# Fitting a nanobody around a glutamate

A glutamate sits on a helix of our target, an archaeal polymerase nucleotidyl transferase domain-containing protein, amid a surface rich in lysines. Our binder is a 112-residue nanobody that has to accommodate both kinds of charge. Every structure and binding effect here is predicted by computer, not measured.

Target: MERKLTILKPFFEDPNRKYSIRELSRILKINHTTVRQYLNKLVKEGFLSFKKEGLYSFYRIVLSKKTLNLKLYYNLEKLRESGLIEALEKKYDLPVIVLFGSYSSATDDITSDVDLCLISNIEKEVSTEKYEKVLNRKVSIHKFNKKSWEKTKKLNPNLVNSICNGIVLSGELEVL

Starting nanobody: EVQLVESGGGLVQAGGSLRLSCVASGISLSGYAMAWYRQPPGNERDWVATIGYIFTHYADSVKGRFTVSRDNAKNTLYLQMNSLEPEDTATYYCWDPRNDIWGQGTLVTVSS

Predicted starting complex, target first:
Amino acid sequence: MERKLTILKPFFEDPNRKYSIRELSRILKINHTTVRQYLNKLVKEGFLSFKKEGLYSFYRIVLSKKTLNLKLYYNLEKLRESGLIEALEKKYDLPVIVLFGSYSSATDDITSDVDLCLISNIEKEVSTEKYEKVLNRKVSIHKFNKKSWEKTKKLNPNLVNSICNGIVLSGELEVL
Amino acid sequence: EVQLVESGGGLVQAGGSLRLSCVASGISLSGYAMAWYRQPPGNERDWVATIGYIFTHYADSVKGRFTVSRDNAKNTLYLQMNSLEPEDTATYYCWDPRNDIWGQGTLVTVSS
């Protein structure tokens, strides 16, 4: 599992890009023979596709349900490992935190934000720049207190629906 | 209280090697992400490497030359720096993302 995720990481980070064996060997610091073996296995398993273009062979991610499930696992682990969620939990005293948008459905690309809903009555500023470097993504925090969350349920039901279709990372989301 | 203390910096010739250490107290490093940053003289600090639970990441400028690791028994984060270049001259910091805590830094100077 760990080696599979290591090989797939460039494809999960930039799903619109194709890669050669030489390029992945360089990026991953893994020799050509080993990279080829894993890439061919991942094609067989349906995670990647292979295409020969002239003298060069290229691999692309295949965005099937199976691949998106694994990419979602990757996104969630990377987000947890960044320390951002735990930092928010400490700063806001066990807030409600919901991951929503494309990152929560693994449909994100290199230009996508990591969208977080943060519900807490604690009024503090959040700096995300350090975490954005680790995540290689911009972070967009949609902060509410209890009162403004209740108001938003009525005034912006599309945003609330998007948040409700996300993944609760901390606390309990109250929608009724 | 979380404290991070870096050590191992110094003066080294270009092409040389150094190993930096970051000793943590007040937290366990096991199973958590930690990062190295560096601040070149007169510049903003810049990300170097992250070691996480599943993944290790490096800035493009240090890939293949630097290796981040940890020793859970000693609660210590390491940065092995090989093939050093004058551009690597900086104060190196370890960072605990969970608590948003930095060490005080260790200076690395790479002479031509």

Numbering runs sequentially along each chain, not by an antibody scheme. The glutamate is target Glu81, and the nanobody's CDR1 and CDR2 loops start out against it. Each variant is compared with the baseline, the best design so far.

## The loops around target Glu81 and Lys130

Binder Gly52, in CDR2, only grazes target Glu81. Is Gly52Arg predicted to bind better than the baseline, worse, or the same?

Prediction: Far better, and the swap is carried forward. The arginine forms a salt bridge with target Glu81, hydrogen-bonds to Tyr74 and lies against Lys78. The nanobody shifts, and its Ala33 gains a backbone-to-backbone hydrogen bond with target Glu81. A side chain here probably fills space that glycine leaves empty.

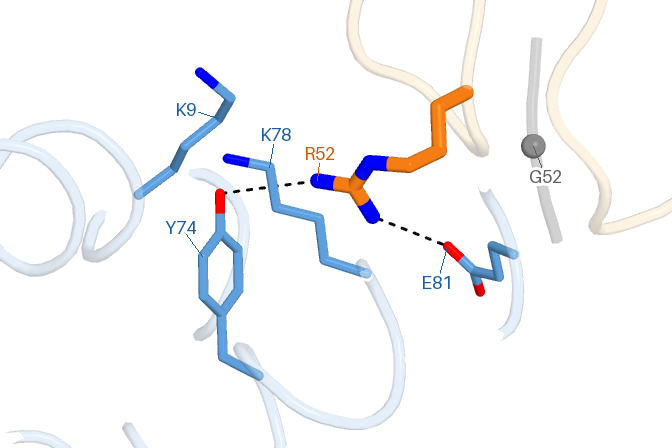
Gly52Arg near target Tyr74, Lys78 and Glu81, with old side chains gray, new ones orange and target residues blue. Dashes in these pictures mark polar contacts in a single prediction; the discussion ignores those that don't recur across predictions.

In the binder's CDR1, Leu29 has no lasting target contact, and Tyr32 skims target Arg80 and Glu81. Does Leu29Ile + Tyr32Trp do anything to predicted binding?

Prediction: Yes, it weakens it. Ile29 stays out of contact, Trp32 rests on target Glu81, and binder Tyr37 loses touch with target Lys130. This variant alone cannot tell us which swap is responsible.

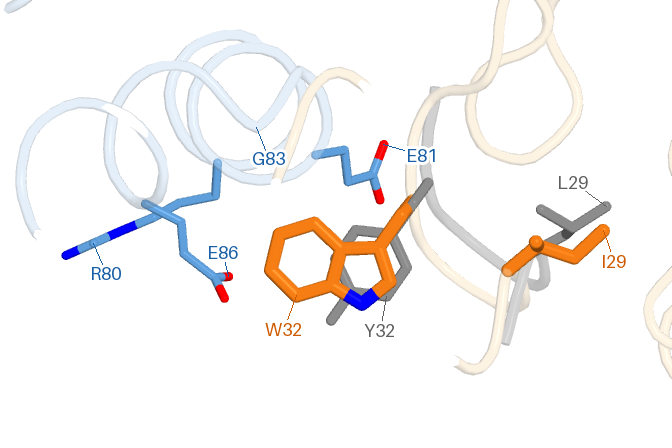
Leu29Ile + Tyr32Trp with target Arg80, Glu81, Gly83 and Glu86.

Binder Asp100, in CDR3, forms a salt bridge with target Lys130. Does Asp100Asn make the modelled binder stickier?

Prediction: No, much less sticky. No reliable bound arrangement emerges. Asparagine has nearly the shape of aspartate but no charge, so the attraction to the lysine is probably what matters.

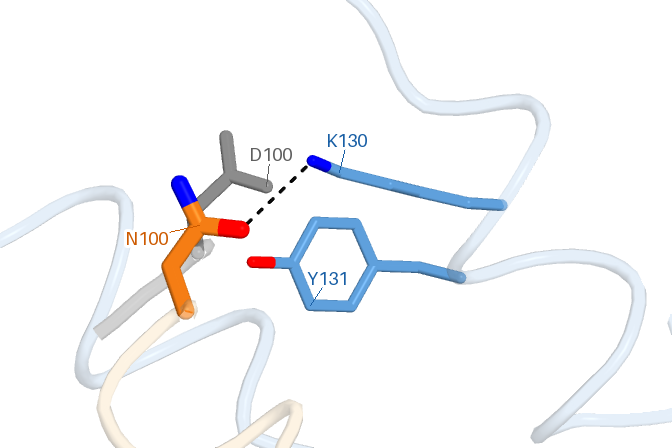
Asp100Asn beside target Lys130 and Tyr131.

Back at binder Tyr32, which brushes target Arg80 and Glu81, is Tyr32Trp alone better, worse, or the same?

Prediction: Worse. The tryptophan lies against target Glu81 and Gly83, while binder Tyr37 again parts from target Lys130. In this baseline, the larger ring may disturb how the rest of the nanobody sits.

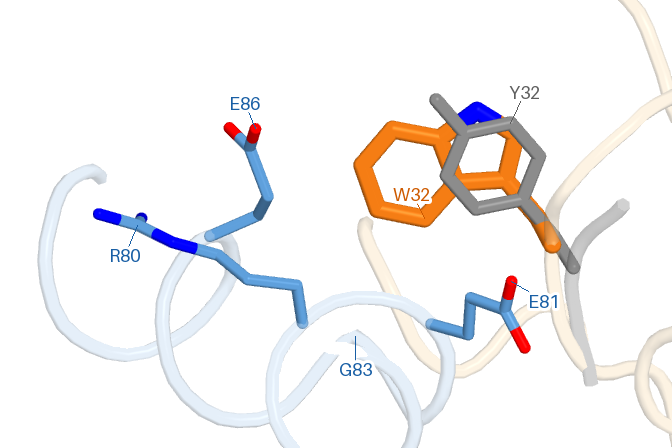
Tyr32Trp near target Arg80, Glu81 and Gly83.

## Where CDR2 and CDR3 meet the helices

Binder Thr50, in CDR2, rests on target Val134, and binder Arg98, in CDR3, on target Gly83 and Glu86. Does Thr50Gln + Arg98Lys change computed binding at all?

Prediction: Yes, it weakens it greatly. The nanobody's placement becomes uncertain. Losing either threonine's compact branch or arginine's broad tip could spoil the fit, but the two effects cannot be separated.

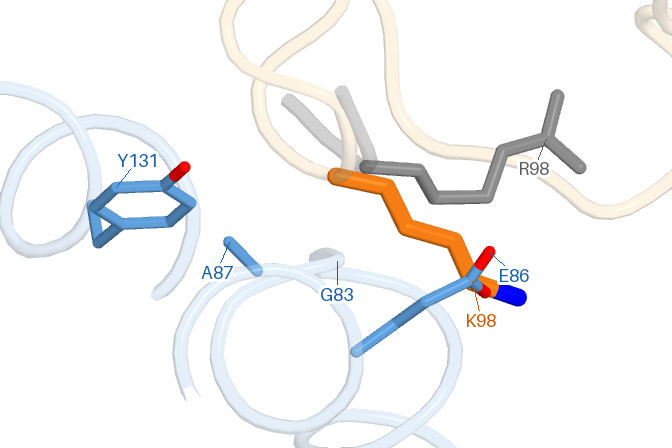
Arg98Lys, overlaid on the baseline's pose, near target Gly83 and Glu86.

Binder Arg52 engages target Tyr74, Lys78 and Glu81. Its CDR2 neighbor Phe55 touches target Thr6, Lys9 and Tyr74, while CDR3's Asn99 hydrogen-bonds to target Lys90. Should we expect Arg52Lys + Phe55Ala + Asn99His to be stickier?

Prediction: No, far less sticky. There is no dependable complex to inspect. Lysine keeps the positive charge, but removing an aromatic ring while reshaping two polar contacts may be too disruptive.

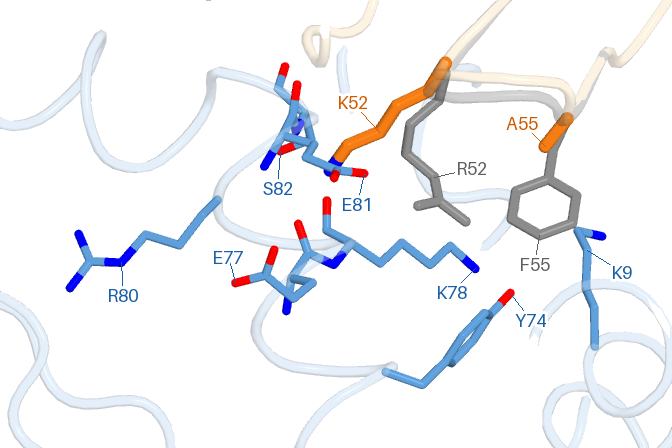
Arg52Lys and Phe55Ala, overlaid on the baseline's pose, with target Lys9, Tyr74 and Glu81.

Binder Tyr32 lightly touches target Arg80 and Glu81, and CDR2's Tyr53 leans on target Glu2. Does Tyr32Trp + Tyr53Asp come out better, worse, or the same?

Prediction: Better, and both swaps join Arg52 in the baseline. Asp53 forms a salt bridge with target Lys9, Trp32 meets target Glu81, and binder Arg52 gains a bridge to target Glu13, though it sits near the like charge of Lys78. Since Tyr32Trp alone does worse, the gain probably comes from the aspartate, at least alongside the tryptophan.

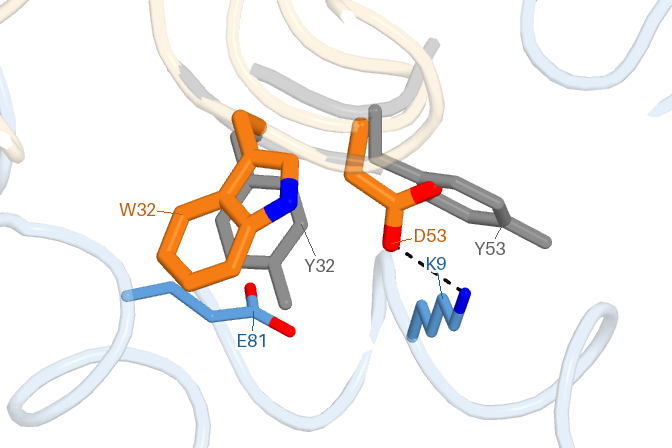
Tyr32Trp + Tyr53Asp with target Lys9 and Glu81, the old binder overlaid on the new pose.

Binder Phe55 now covers target Lys9, Pro10 and Glu13, and CDR3's Pro97 touches target Val134. Does Phe55Met + Pro97His affect predicted binding?

Prediction: Yes, it weakens it sharply. The binder finds no convincing position. Both phenylalanine's flat ring and proline's backbone restraint are gone, and either loss could be responsible.

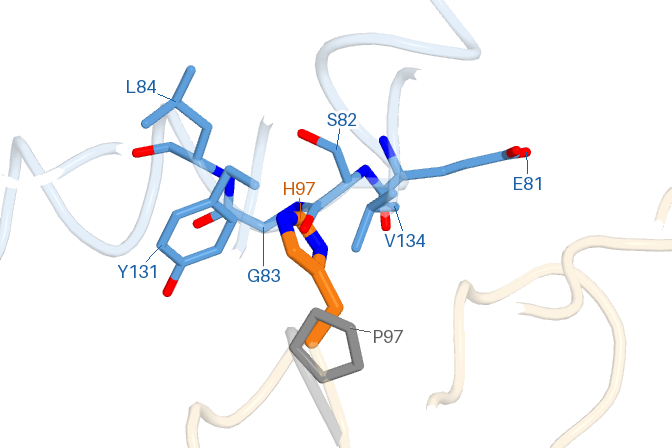
Pro97His, overlaid on the baseline's pose, near target Ser82, Tyr131 and Val134.

Binder Trp32 touches target Glu81, binder Arg52 reaches target Glu13, Tyr74 and Lys78, and binder Pro97 meets target Val134. Does Trp32Phe + Arg52Gly + Pro97Thr make the modelled binder stickier?

Prediction: No, much less sticky. Phe32 lies along target Glu81, Gly83 and Glu86, Gly52 scarcely reaches target Glu81, and Thr97 hydrogen-bonds to the backbone of target Ser82. The nanobody shifts, losing its salt bridges to target Lys9 and Glu13. Adding glycine and removing proline may loosen both loops, though no single swap can be blamed.

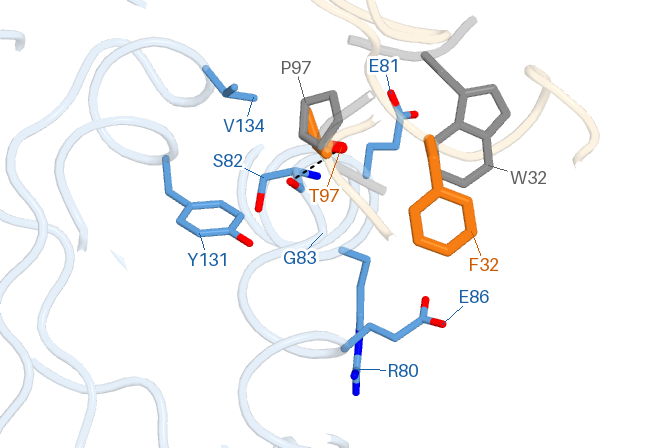
Trp32Phe and Pro97Thr with target Glu81, Ser82, Glu86 and Val134.

Binder Pro97 sits against target Val134, and binder Asp100 pairs with target Lys130. Is Pro97Met + Asp100Asn better, worse, or the same?

Prediction: Far worse, with no trustworthy placement. Asp100Asn is very damaging alone, so the lost charge could explain this without any effect from the methionine.

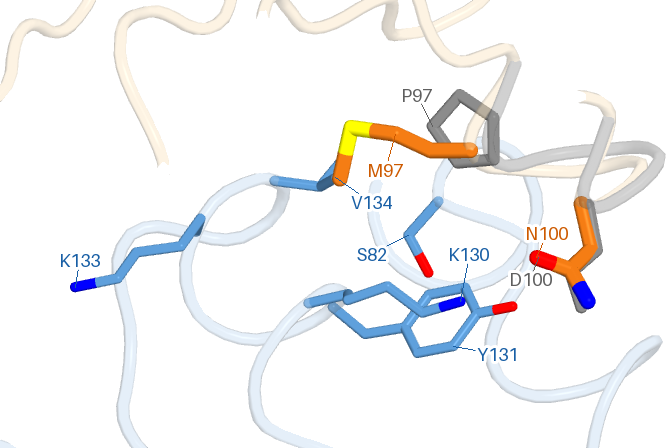
Pro97Met + Asp100Asn, overlaid on the baseline's pose, with target Lys130, Tyr131 and Val134.

## The CDR1 and CDR2 surface

Binder Leu29 makes no consistent contact with the target. Does Leu29Ile by itself do anything to predicted binding?

Prediction: Not really, so the baseline stands. Ile29 also stays clear of the target, and contacts elsewhere are reshuffled. A similar hydrophobic side chain off the interface probably changes little.

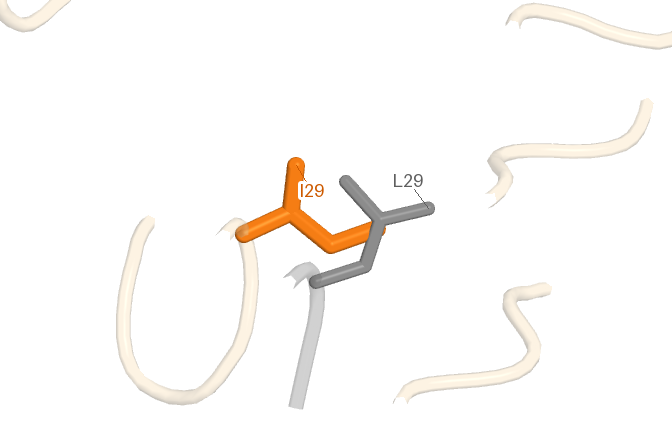
Leu29Ile, with no target residue close enough to draw.

Binder Arg52 bridges to target Glu13 and contacts Tyr74 and Lys78, while CDR2's His57 rests on target Asn136. Does Arg52Ala + His57Asn make the modelled binder stickier?

Prediction: No, about equally sticky, and neither swap is kept. Ala52 touches target Glu81, and Asn57 just skims target Lys133, Val134 and Asn136. The nanobody shifts, giving up the bridge to target Lys9, while its Gly31 and Trp32 reach target Arg80. Those new contacts, or the asparagine, may offset the missing arginine.

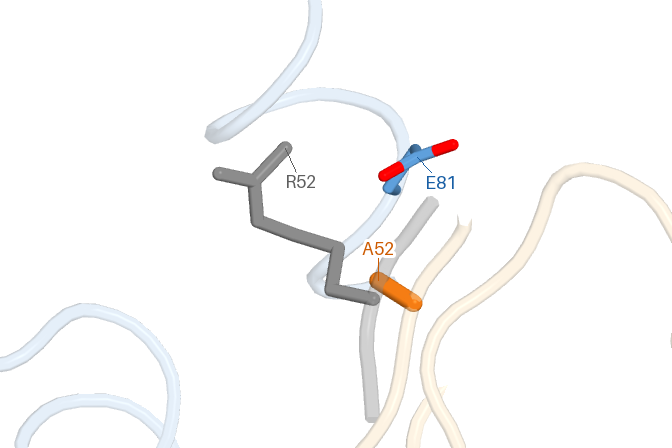
Arg52Ala beside target Glu81, the old binder overlaid on the new pose.

Binder Ser30, in CDR1, has no regular partner on the target. Is Ser30Glu better, worse, or the same?

Prediction: About the same, leaving the baseline unchanged. Some contacts elsewhere rearrange, but Glu30 finds no partner either, so its charge is probably too distant to matter much.

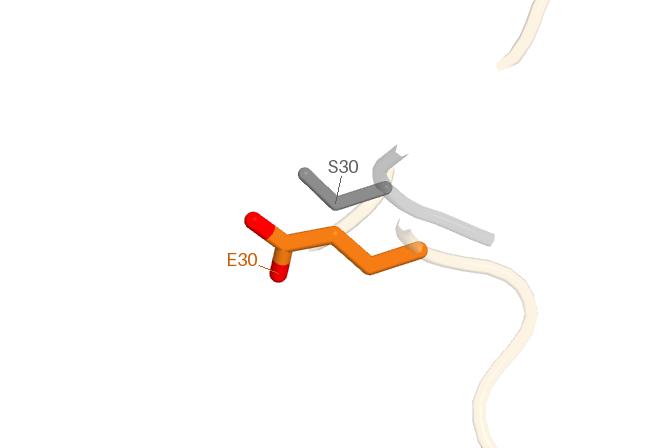
Ser30Glu, with no target residue near enough to show.

In CDR1, Gly31 grazes target Glu81, and in CDR2, Asp53 pairs with target Lys9. Does Gly31Asn + Asp53Glu alter computed binding?

Prediction: Not really, it is neutral, and the baseline stays. Asn31 makes no lasting contact, while binder Trp32 picks up target Lys78, Ser82 and Val134. Glu53 keeps the salt bridge, suggesting that either acidic side chain can serve here.

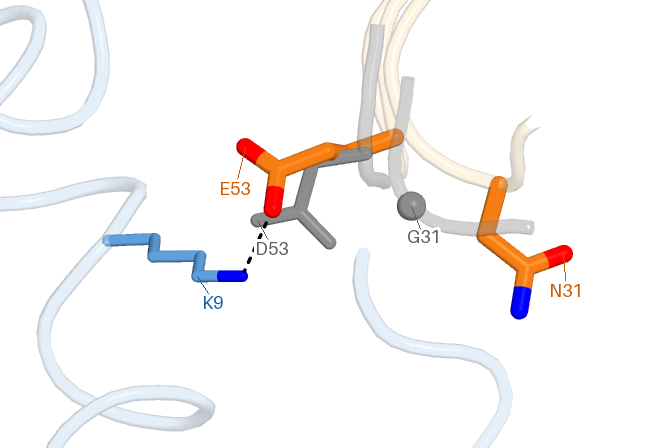
Gly31Asn + Asp53Glu with target Lys9.

Binder Ala33, in CDR1, just reaches target Val134. Should we expect Ala33Arg to be stickier?

Prediction: No, far less sticky. No credible complex forms. This position's backbone approaches target Glu81 closely in several variants, so there is probably no room for a long, charged side chain.

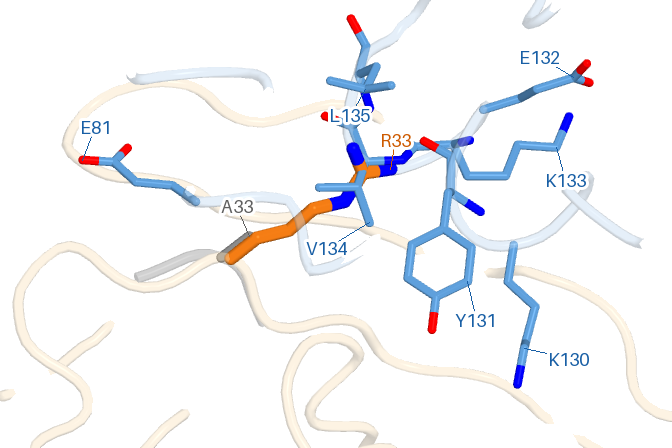
Ala33Arg, overlaid on the baseline's pose, near target Glu81, Tyr131 and Val134.

Binder Ser30 and CDR2's Thr56 lack lasting target contacts, while binder His57 leans on target Asn136. Is Ser30Glu + Thr56Ile + His57Asn better, worse, or the same?

Prediction: Better, and all three swaps are kept. None of the new side chains consistently touches the target, so their contacts do not explain the gain. Elsewhere, binder Ala33 regains its backbone hydrogen bond with target Glu81 and binder Tyr37 returns to target Lys130, while other contacts drop away. The effect may be indirect, and no single swap can take the credit.

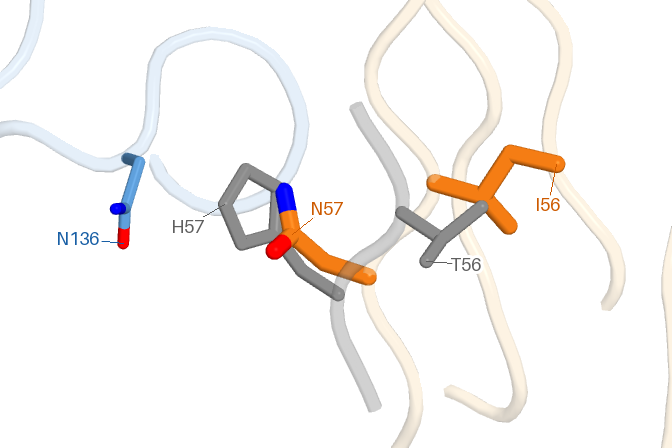
Thr56Ile and His57Asn with target Asn136.

## The interface as a whole

That last variant is the best overall, carrying Ser30Glu + Tyr32Trp + Gly52Arg + Tyr53Asp + Thr56Ile + His57Asn. It is predicted to bind far better than the starting nanobody, with a confidently modelled interface.

Final nanobody: EVQLVESGGGLVQAGGSLRLSCVASGISLEGWAMAWYRQPPGNERDWVATIRDIFINYADSVKGRFTVSRDNAKNTLYLQMNSLEPEDTATYYCWDPRNDIWGQGTLVTVSS

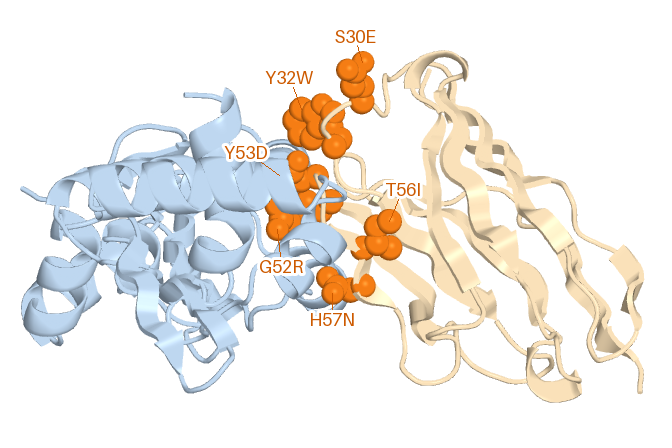
The final complex, with the target pale blue, the binder pale orange and side chains that differ from the start as orange spheres.

The predictions favor a binder that answers this target's charges. The clearest case is binder Asp100 opposite target Lys130, supported by the nanobody's aromatic Tyr37, Trp95 and Trp102. In CDR2, they favor aspartate or glutamate at 53, facing target Lys9, and arginine over glycine at 52, reaching target Glu13, Tyr74 and Glu81, although alanine there is tolerated alongside Asn57. Binder position 33 is best kept small, and Trp32 appears in an improvement only with Asp53.

They argue against neutralizing binder Asp100 or crowding position 33. The nanobody's Thr50, Phe55, Pro97, Arg98 and Asn99 also look worth keeping, with less certainty, since each is only ever replaced together with other swaps.